Target, a VOC domain-containing protein from Companilactobacillus: MIKKFELMLYVNDVEKVSKFWQDALNAKELAKSPPPDGSSTVKHSVLDQVNINLFNIDFIKKYSPMVSLEFPSIMLMADDLENLHEQISKYSSEVSDISEQSGMTTFNFADPENNHIAIGKI
Starting binder, a nanobody (VHH) of 124 residues: QVQLQESGGGLVQAGESLRLSCAASGGINSTYFMGWFRQAPGKEREFVASIDWEGDVTYAMDFVKGRFTISRDNSKNTLYLQMNSLKPEDTAVYYCAAMKILSTPSFVYLEDYWGQGTQVTVSS

Predicted complex (target, then binder):
Amino acid sequence: MIKKFELMLYVNDVEKVSKFWQDALNAKELAKSPPPDGSSTVKHSVLDQVNINLFNIDFIKKYSPMVSLEFPSIMLMADDLENLHEQISKYSSEVSDISEQSGMTTFNFADPENNHIAIGKI
Amino acid sequence: QVQLQESGGGLVQAGESLRLSCAASGGINSTYFMGWFRQAPGKEREFVASIDWEGDVTYAMDFVKGRFTISRDNSKNTLYLQMNSLKPEDTAVYYCAAMKILSTPSFVYLEDYWGQGTQVTVSS
Repeated sequence: MIKKFELMLYVNDVEKVSKFWQDALNAKELAKSPPPDGSSTVKHSVLDQVNINLFNIDFIKKYSPMVSLEFPSIMLMADDLENLHEQISKYSSEVSDISEQSGMTTFNFADPENNHIAIGKI
Repeated sequence: QVQLQESGGGLVQAGESLRLSCAASGGINSTYFMGWFRQAPGKEREFVASIDWEGDVTYAMDFVKGRFTISRDNSKNTLYLQMNSLKPEDTAVYYCAAMKILSTPSFVYLEDYWGQGTQVTVSS
């Protein structure tokens, strides 16, 4: 029985992206670890039993080169989408208008490194 | 399980030198990096330097350039930090760490182990 989901994300500035997840998306920092290249790794809780783990992309290129470096497509489903749109707009440099297509209400936004993430309404 | 014990801290005057040691046991091998960290009162822990099994420095903070030297002796499973020209701002608890990177095609994981720390106090 699967009990937990963890997603590894590879970024250039771990601290900056971590702060964005905490401020814009209410993620909670769980742990911070220092790899031997002087970078940072940070584990966050996004919701119960769902974590994201941020790693520096140059660290991964050097020490774990077999993993894919591509940023995945992510949609976060929310019941307070309009409130999230307002909150995310305070921190993101690029936030789309809310749109409704085929019974799905969504918007997308950029993180500090121009990776795009979508919010969908439950 | 990896265990680390620091020694060599103490009270010294500015300009003096100290050599810290970290004895490692419990399965340290060529897959481990080792490093020194420090934490001054009221501040976050900061990286000092790290070294791989072959003795190559993998990271060092700018404030230690020319003053601190990290080294290891694998025959004794011991990590060293030679601290020269000590300044009052070097006052901190110094921690030894061992770090192992576990990597597969599907994920990466960092194991880290820490000593209890040794106090270094530099008076003017």

Residues are numbered sequentially along each chain. The site on the target centers on a proline-rich loop, Pro34 to Gly38, flanked by strand residues such as Tyr10, Ser33 and Phe55, helix residues Phe59, Ile60 and Tyr63, and a second loop from Ser64 to Val67. In the starting model, the binder's Phe33 (CDR1) and Ile101 (CDR3) pack against Pro36 and Tyr63, while Ser50 and Thr58 (CDR2) hydrogen-bond to the backbone of Pro36. Tyr59 covers Asp37 and Gly38, and CDR3 residues Ser103, Pro105, Val108 and Leu110 extend the contact. Framework residues Phe37, Phe47 and Trp114 rest on Pro34.

No lab measurement stands behind any of this: the structures are modelled, and each effect is called by computation from the modelled interface. Each round tries two mutations on the template, the best design so far.

Problem: I was wondering whether you might tell me if the F33E + V108Q change makes this binder a weaker binder of the target.

Solution: Yes, a much weaker binder, by prediction, so the template stays. Phe33 packs on the target's Pro36 and Tyr63, and Val108 on Phe55, Ile60 and Ser64. The variant has no placement reliable enough to show new contacts. A likely reason is that both mutations put polar or charged groups where greasy ones sat.

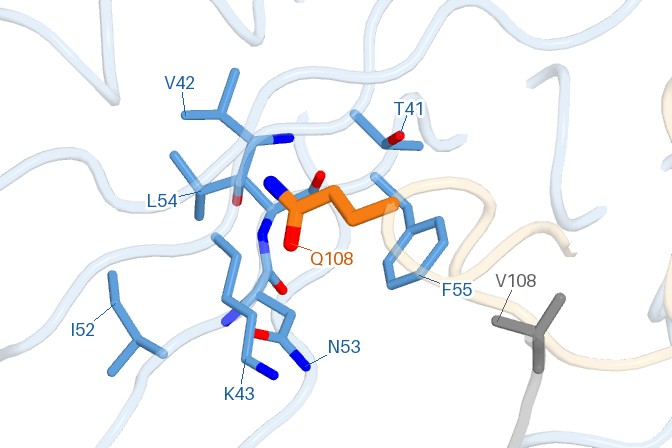
V108Q laid onto the earlier design's pose, with the old side chain in gray, the new one in orange and target residues including Thr41, Asn53 and Phe55 in blue. Dashes in these pictures mark polar contacts in a single prediction; a bond that most other predictions lack is treated as absent in the text.

Problem: Does the I101F + D112E variant, with both mutations in CDR3, represent an improvement in binding to the target?

Solution: No, a large predicted regression; the template is kept. Ile101 packs on Pro36, Phe59 and Tyr63 of the target, whereas Asp112 only brushes Ser33 and Pro34. The variant's pose is too uncertain to read. Perhaps the bulkier Phe101 fits poorly among those three residues, but the two mutations are not separated.

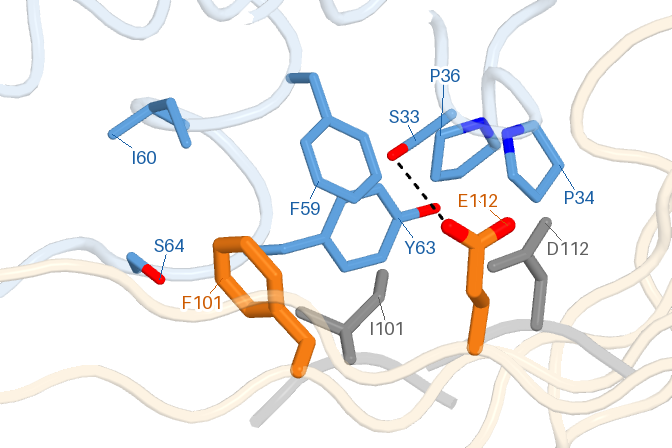
I101F and D112E beside target residues including Pro34, Pro36, Phe59 and Tyr63.

Problem: In what direction, if any, would Y109S + D112T, again in CDR3, move binding to the target?

Solution: Upward, the model predicts, and this variant becomes the template. Tyr109 has no steady contact with the target, and Ser109 only grazes Phe55. Residue 112 touches Ser33 and Pro34 lightly both before and after, now without a negative charge. Contacts this faint don't explain the gain.

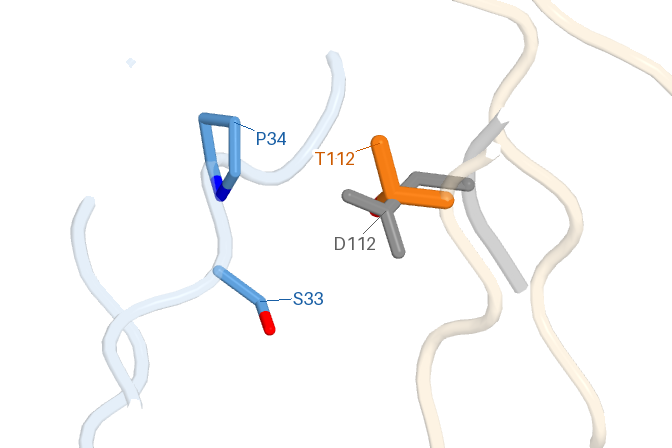
D112T beside Ser33 and Pro34 of the target.

Problem: Could you kindly advise me whether M99I + T104S, two more CDR3 mutations, weakens or strengthens the grip of this binder on the target?

Solution: It strengthens the predicted grip, and the pair joins the template. On paper the contacts hardly favor it: Met99 packs on Pro36, while Ile99 makes only light contact with Pro34 and Pro36. Ser104 keeps the weak contacts Thr104 has with Ser64 and Val67 and adds one with Met66. The cause stays open.

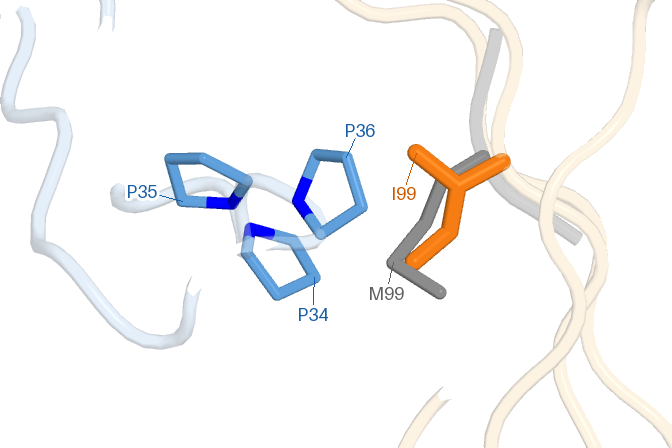
M99I beside Pro34, Pro35 and Pro36 of the target.

Problem: Is the Y59W + V108T variant, one mutation in CDR2 and one in CDR3, worth pursuing for binding?

Solution: No, it is predicted to bind worse, and the template stands. Trp59 still packs on Asp37 and Gly38, as Tyr59 does. Val108 packs on Tyr10, Phe55, Ile60 and Ser64 in this template; Thr108 loses Tyr10 but gains a hydrogen bond to Ser64. The more polar threonine may suit this greasy pocket less well, though Trp59 could share the blame.

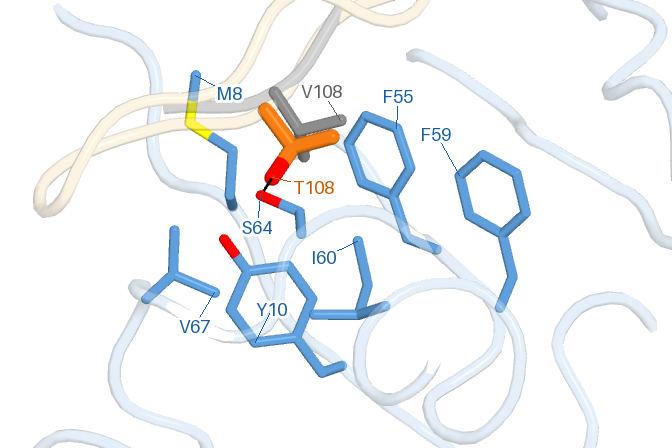
V108T beside target residues including Tyr10, Phe55, Ile60 and Ser64.

Problem: Tell me whether S50E + I99V leaves the binder binding the target better or worse than the running best.

Solution: Worse, according to the prediction, so neither mutation is kept. Ser50 hydrogen-bonds to the backbone of Pro36; Glu50 packs on Pro36 without that bond. Val99 keeps only a light touch on Pro34, and the binder's Phe47 loses its packing on Pro36. A larger, charged side chain at 50 probably suits the proline loop less than a small hydroxyl.

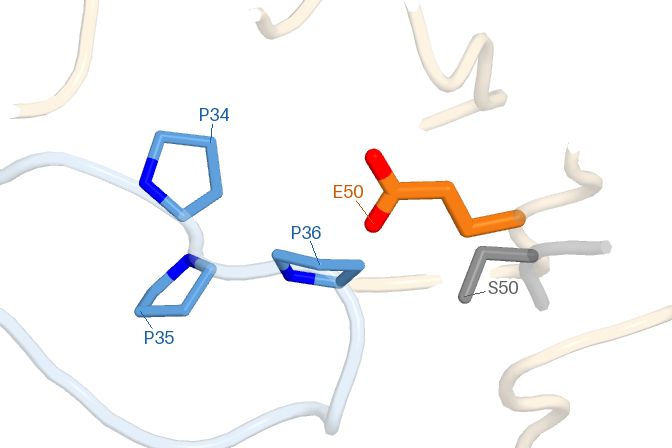
S50E beside Pro34, Pro35 and Pro36 of the target.

Problem: I was wondering whether you might tell me if the S103E + S106P change, at the far end of CDR3, makes this binder a weaker binder of the target.

Solution: Yes, much weaker in the prediction, and the template is unchanged. Ser103 hydrogen-bonds to the target's Ser64, but Glu103 merely grazes Tyr63. Pro106 keeps a faint contact with Val67 and loses the one with Met8. Nearby, Pro105 comes off Met66 while Phe107 gains packing on Met8. The lost hydrogen bond plausibly contributes.

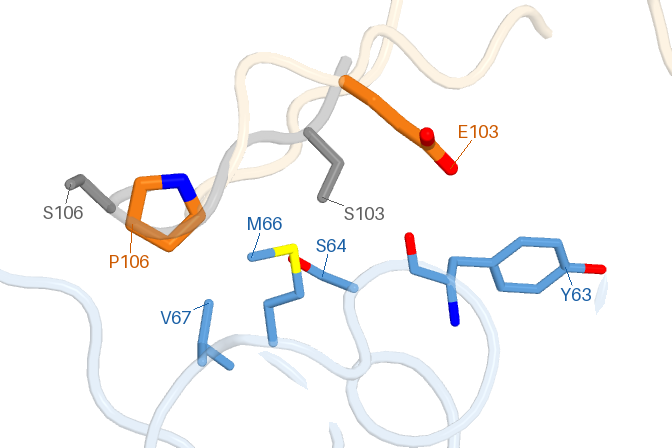
S103E and S106P beside Tyr63, Ser64, Met66 and Val67 of the target.

Problem: Does the S50Q + L110V variant represent an improvement in binding to the target?

Solution: No, a large regression is predicted, and the template holds. Ser50 supplies the hydrogen bond to Pro36's backbone, and Leu110 packs on Ser33, Pro35 and Phe59. No dependable pose emerges for the variant, so its own contacts are unknown. Valine is smaller than leucine and may fill the space at 110 less fully.

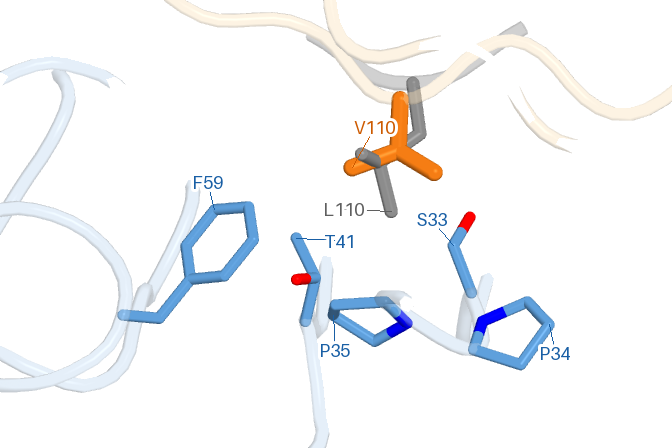
L110V beside target residues including Ser33, Pro35 and Phe59.

Problem: In what direction, if any, would V108D + T112V move binding to the target?

Solution: Downward, and steeply, by prediction; the template remains. Val108 sits against Tyr10, Phe55, Ile60 and Ser64, while Thr112 just touches Pro34. The variant cannot be placed with confidence. A negative charge at 108, among mostly hydrophobic neighbors, is the likelier problem, but the pair was only tried together.

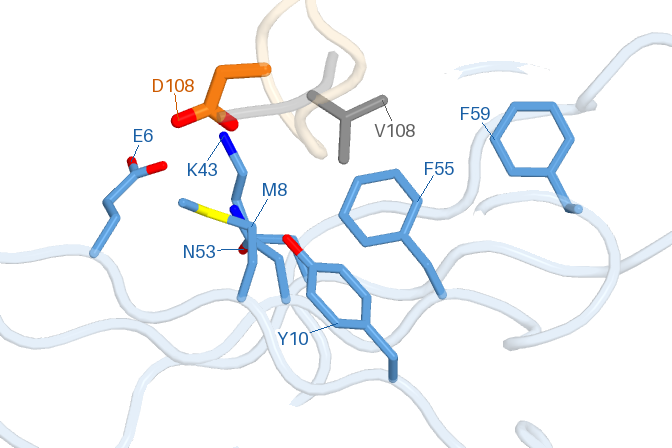
V108D laid onto the earlier design's pose, near target residues including Tyr10, Phe55 and Phe59.

Problem: Could you kindly advise me whether F33M + I101L weakens or strengthens the grip of this binder on the target?

Solution: It weakens the grip, the model predicts, and the template is retained. Met33 holds Pro36 and Tyr63 and even adds Phe59, but Leu101 keeps only Tyr63 of the three residues Ile101 packs on. Thr58 loses its hydrogen bond to Pro36's backbone and Tyr59 its packing on Asp37 and Gly38. New contacts from the binder's Asp52 to Tyr63 and Phe47 to Asp37 apparently don't compensate.

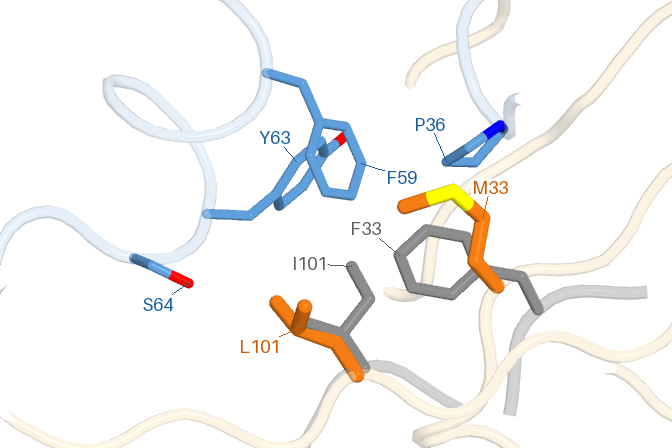
F33M and I101L beside Pro36, Phe59, Tyr63 and Ser64 of the target.

Problem: Is the Y59G + I101L variant worth pursuing for binding?

Solution: No, it is expected to bind worse, and the template carries on. Gly59 has no side chain, so the packing on Asp37 and Gly38 shrinks to a brush with Asp37. Leu101 again keeps Tyr63 but not Pro36 or Phe59. Phe33 gains Phe59, Ser50 packs on Pro36 and Asp52 bonds to Tyr63, yet Phe47, Val108 and Leu110 each lose a contact.

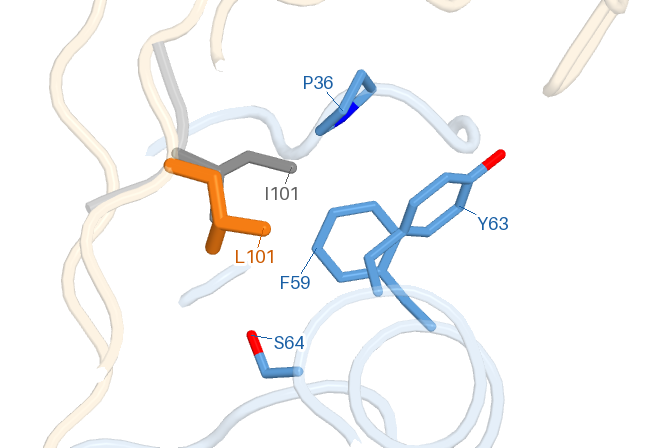
I101L beside Pro36, Phe59, Tyr63 and Ser64 of the target.

Problem: Tell me whether F33P + Y59S leaves the binder binding the target better or worse than the running best.

Solution: Far worse, in the prediction, so the template stays put. The contacts look deceptively healthy: Pro33 still packs on Pro36 and Tyr63, and Ser59 packs on Asp37 and hydrogen-bonds to its backbone, losing only Gly38. Ile101 does lose Pro36. Both mutations remove an aromatic ring, which may matter more than the contacts suggest.

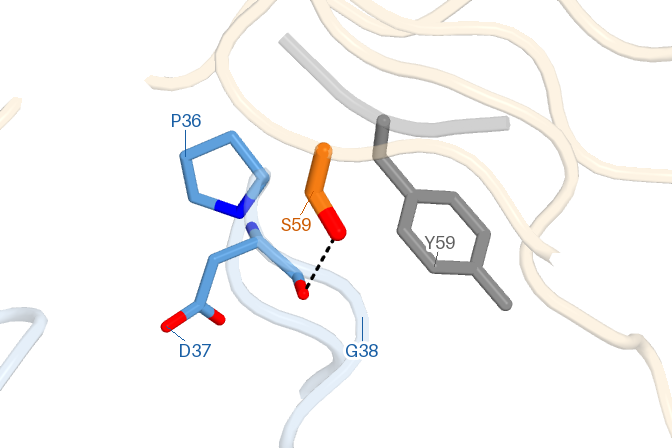
Y59S beside Pro36, Asp37 and Gly38 of the target.

Problem: I was wondering whether you might tell me if the T58Y + L110Q change makes this binder a weaker binder of the target.

Solution: Yes, a much weaker binder is predicted, and the template is kept. Tyr58 gives up Thr58's hydrogen bond to Pro36's backbone for packing on Asp37 and hydrogen bonds to Lys62 and Tyr63. Meanwhile Tyr59 loses Asp37 and Gly38. Gln110 only skims the prolines where Leu110 packs on Ser33, Pro35 and Phe59, perhaps because it is polar.

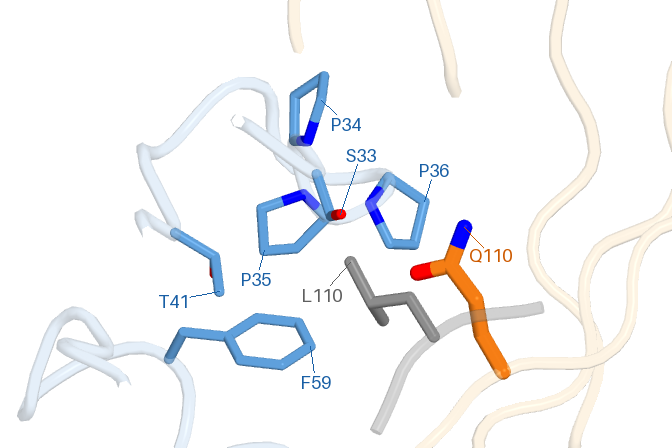
L110Q beside target residues including Ser33, Pro35 and Phe59.

Problem: Does the S50T + T58V variant, with both mutations in CDR2, represent an improvement in binding to the target?

Solution: Yes, a predicted improvement, and it becomes the new template. Thr50 keeps Ser50's hydrogen bond to the backbone of Pro36 and adds packing on that proline, plausibly through its extra methyl group. Val58 gives up Thr58's hydrogen bond for light contacts with Pro36, Asp37 and Tyr63. Elsewhere, the binder's Glu44 forms a salt bridge with Lys32 and Ile99 now packs on Pro36, while Phe47 leaves it.

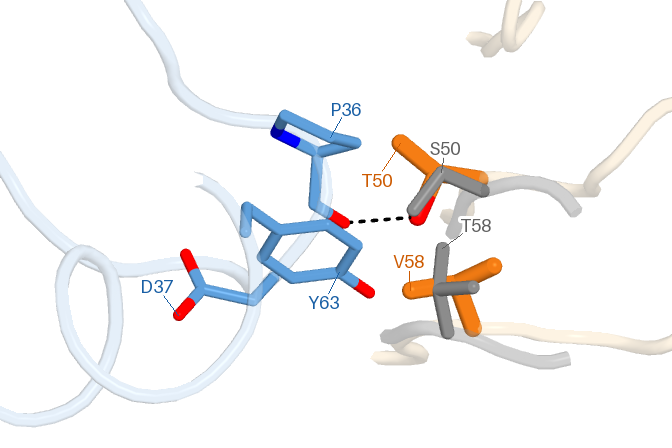
S50T and T58V beside Pro36, Asp37 and Tyr63 of the target.

Problem: In what direction, if any, would F33L + S103N move binding to the target?

Solution: Downward by a wide margin, the prediction says, leaving the template as it is. Leu33 packs on Pro36, Phe59 and Tyr63, one residue more than Phe33. Asn103 still packs on Ser64 but lacks Ser103's hydrogen bond to it. The Glu44 salt bridge and Ile101's packing on Pro36 also go, which fits a loss without assigning it to either mutation.

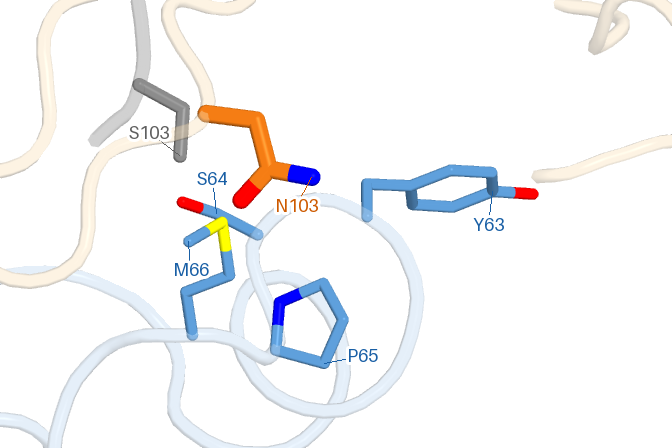
S103N beside Tyr63, Ser64, Pro65 and Met66 of the target.

Problem: Could you kindly advise me whether F33A + T50S weakens or strengthens the grip of this binder on the target?

Solution: It weakens the predicted grip, and the template is not replaced. Ser50 shows the same hydrogen bond and packing at Pro36 as Thr50. Ala33 keeps Pro36 but loses Tyr63, as might be expected of so small a side chain. The salt bridge to Lys32 disappears too, while Ser103 gains a hydrogen bond to Tyr63's backbone.

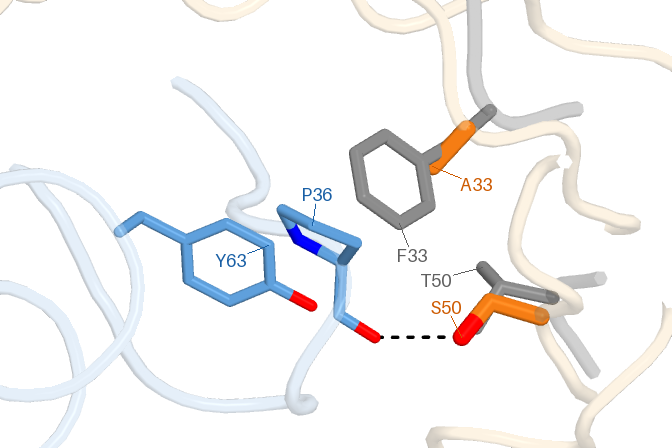
F33A and T50S beside Pro36 and Tyr63 of the target.

Problem: Is the F33I + S109F variant worth pursuing for binding?

Solution: No, it is predicted to bind far worse, and the template survives. Ile33 packs on the same Pro36 and Tyr63 as Phe33, and Phe109 finds no steady partner where Ser109 grazes Phe55. Val108 loses Tyr10, and Phe47 swaps Pro34 for Pro36. These shifts seem too modest to explain so large a drop.

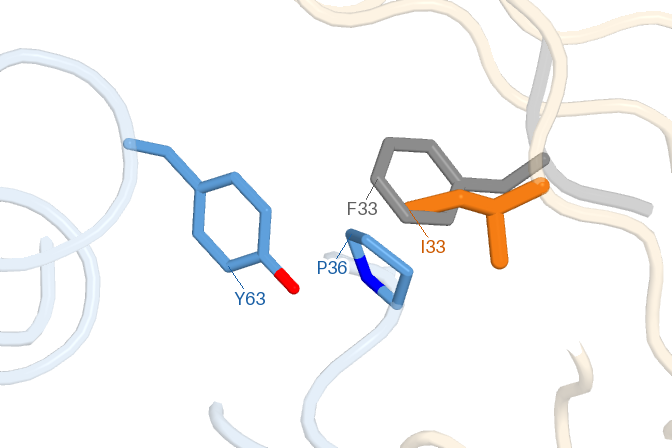
F33I beside Pro36 and Tyr63 of the target.

Problem: Tell me whether V58F + P105Y leaves the binder binding the target better or worse than the running best.

Solution: Far worse, by prediction, so the template is again unchanged. Phe58 packs on Asp37, and Tyr105 stays on Met66 as Pro105 does. Asp52 gains contacts with Tyr63, and Asp56 a salt bridge with Lys62. Against that, Glu44 loses Lys32, Phe47 loses Pro34 and Tyr59 loses Asp37. Bulk at 58 may disturb its neighbors, though Tyr105 could contribute.

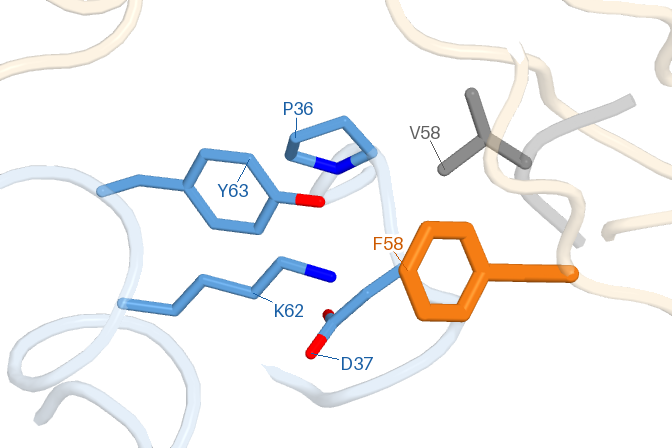
V58F beside Pro36, Asp37, Lys62 and Tyr63 of the target.

The best design overall is the template from the S50T + T58V round, which also carries Y109S, D112T, M99I and T104S. It is predicted to bind far better than the start, with moderate confidence in its interface.

Final binder: QVQLQESGGGLVQAGESLRLSCAASGGINSTYFMGWFRQAPGKEREFVATIDWEGDVVYAMDFVKGRFTISRDNSKNTLYLQMNSLKPEDTAVYYCAAIKILSSPSFVSLETYWGQGTQVTVSS

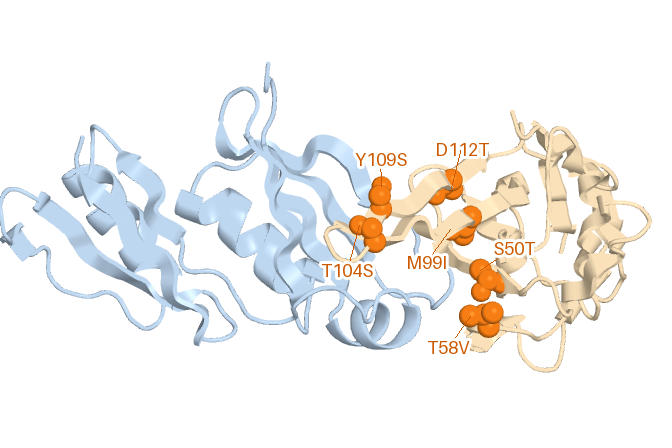
The whole final complex, target in pale blue and binder in pale orange, with side chains that differ from the start as orange spheres.

So what does this target want from a binder? The predictions favor a largely hydrophobic surface wrapped around the proline loop and Tyr63, with a few small polar contacts. Position 33 favors Phe: Glu, Met, Pro, Leu, Ala and Ile all lose, though always alongside another mutation. Ile at 101 is preferred to Phe or Leu, Val at 108 to Gln, Thr or Asp, and Leu at 110 to Val or Gln. Tyr at 59 outperforms Trp, Gly and Ser in the pairs tried. Position 50 suits a small hydroxyl side chain that reaches Pro36's backbone, and Ser103 serves Ser64 better than Glu or Asn appears to. Position 58 seems to favor compact Val over large aromatics. What to avoid is charge at 33, 50, 103 or 108, and trusting a longer contact list by itself, since several losing variants gain contacts. Because every round pairs two mutations, each of these preferences is a lead to test singly, not a settled rule.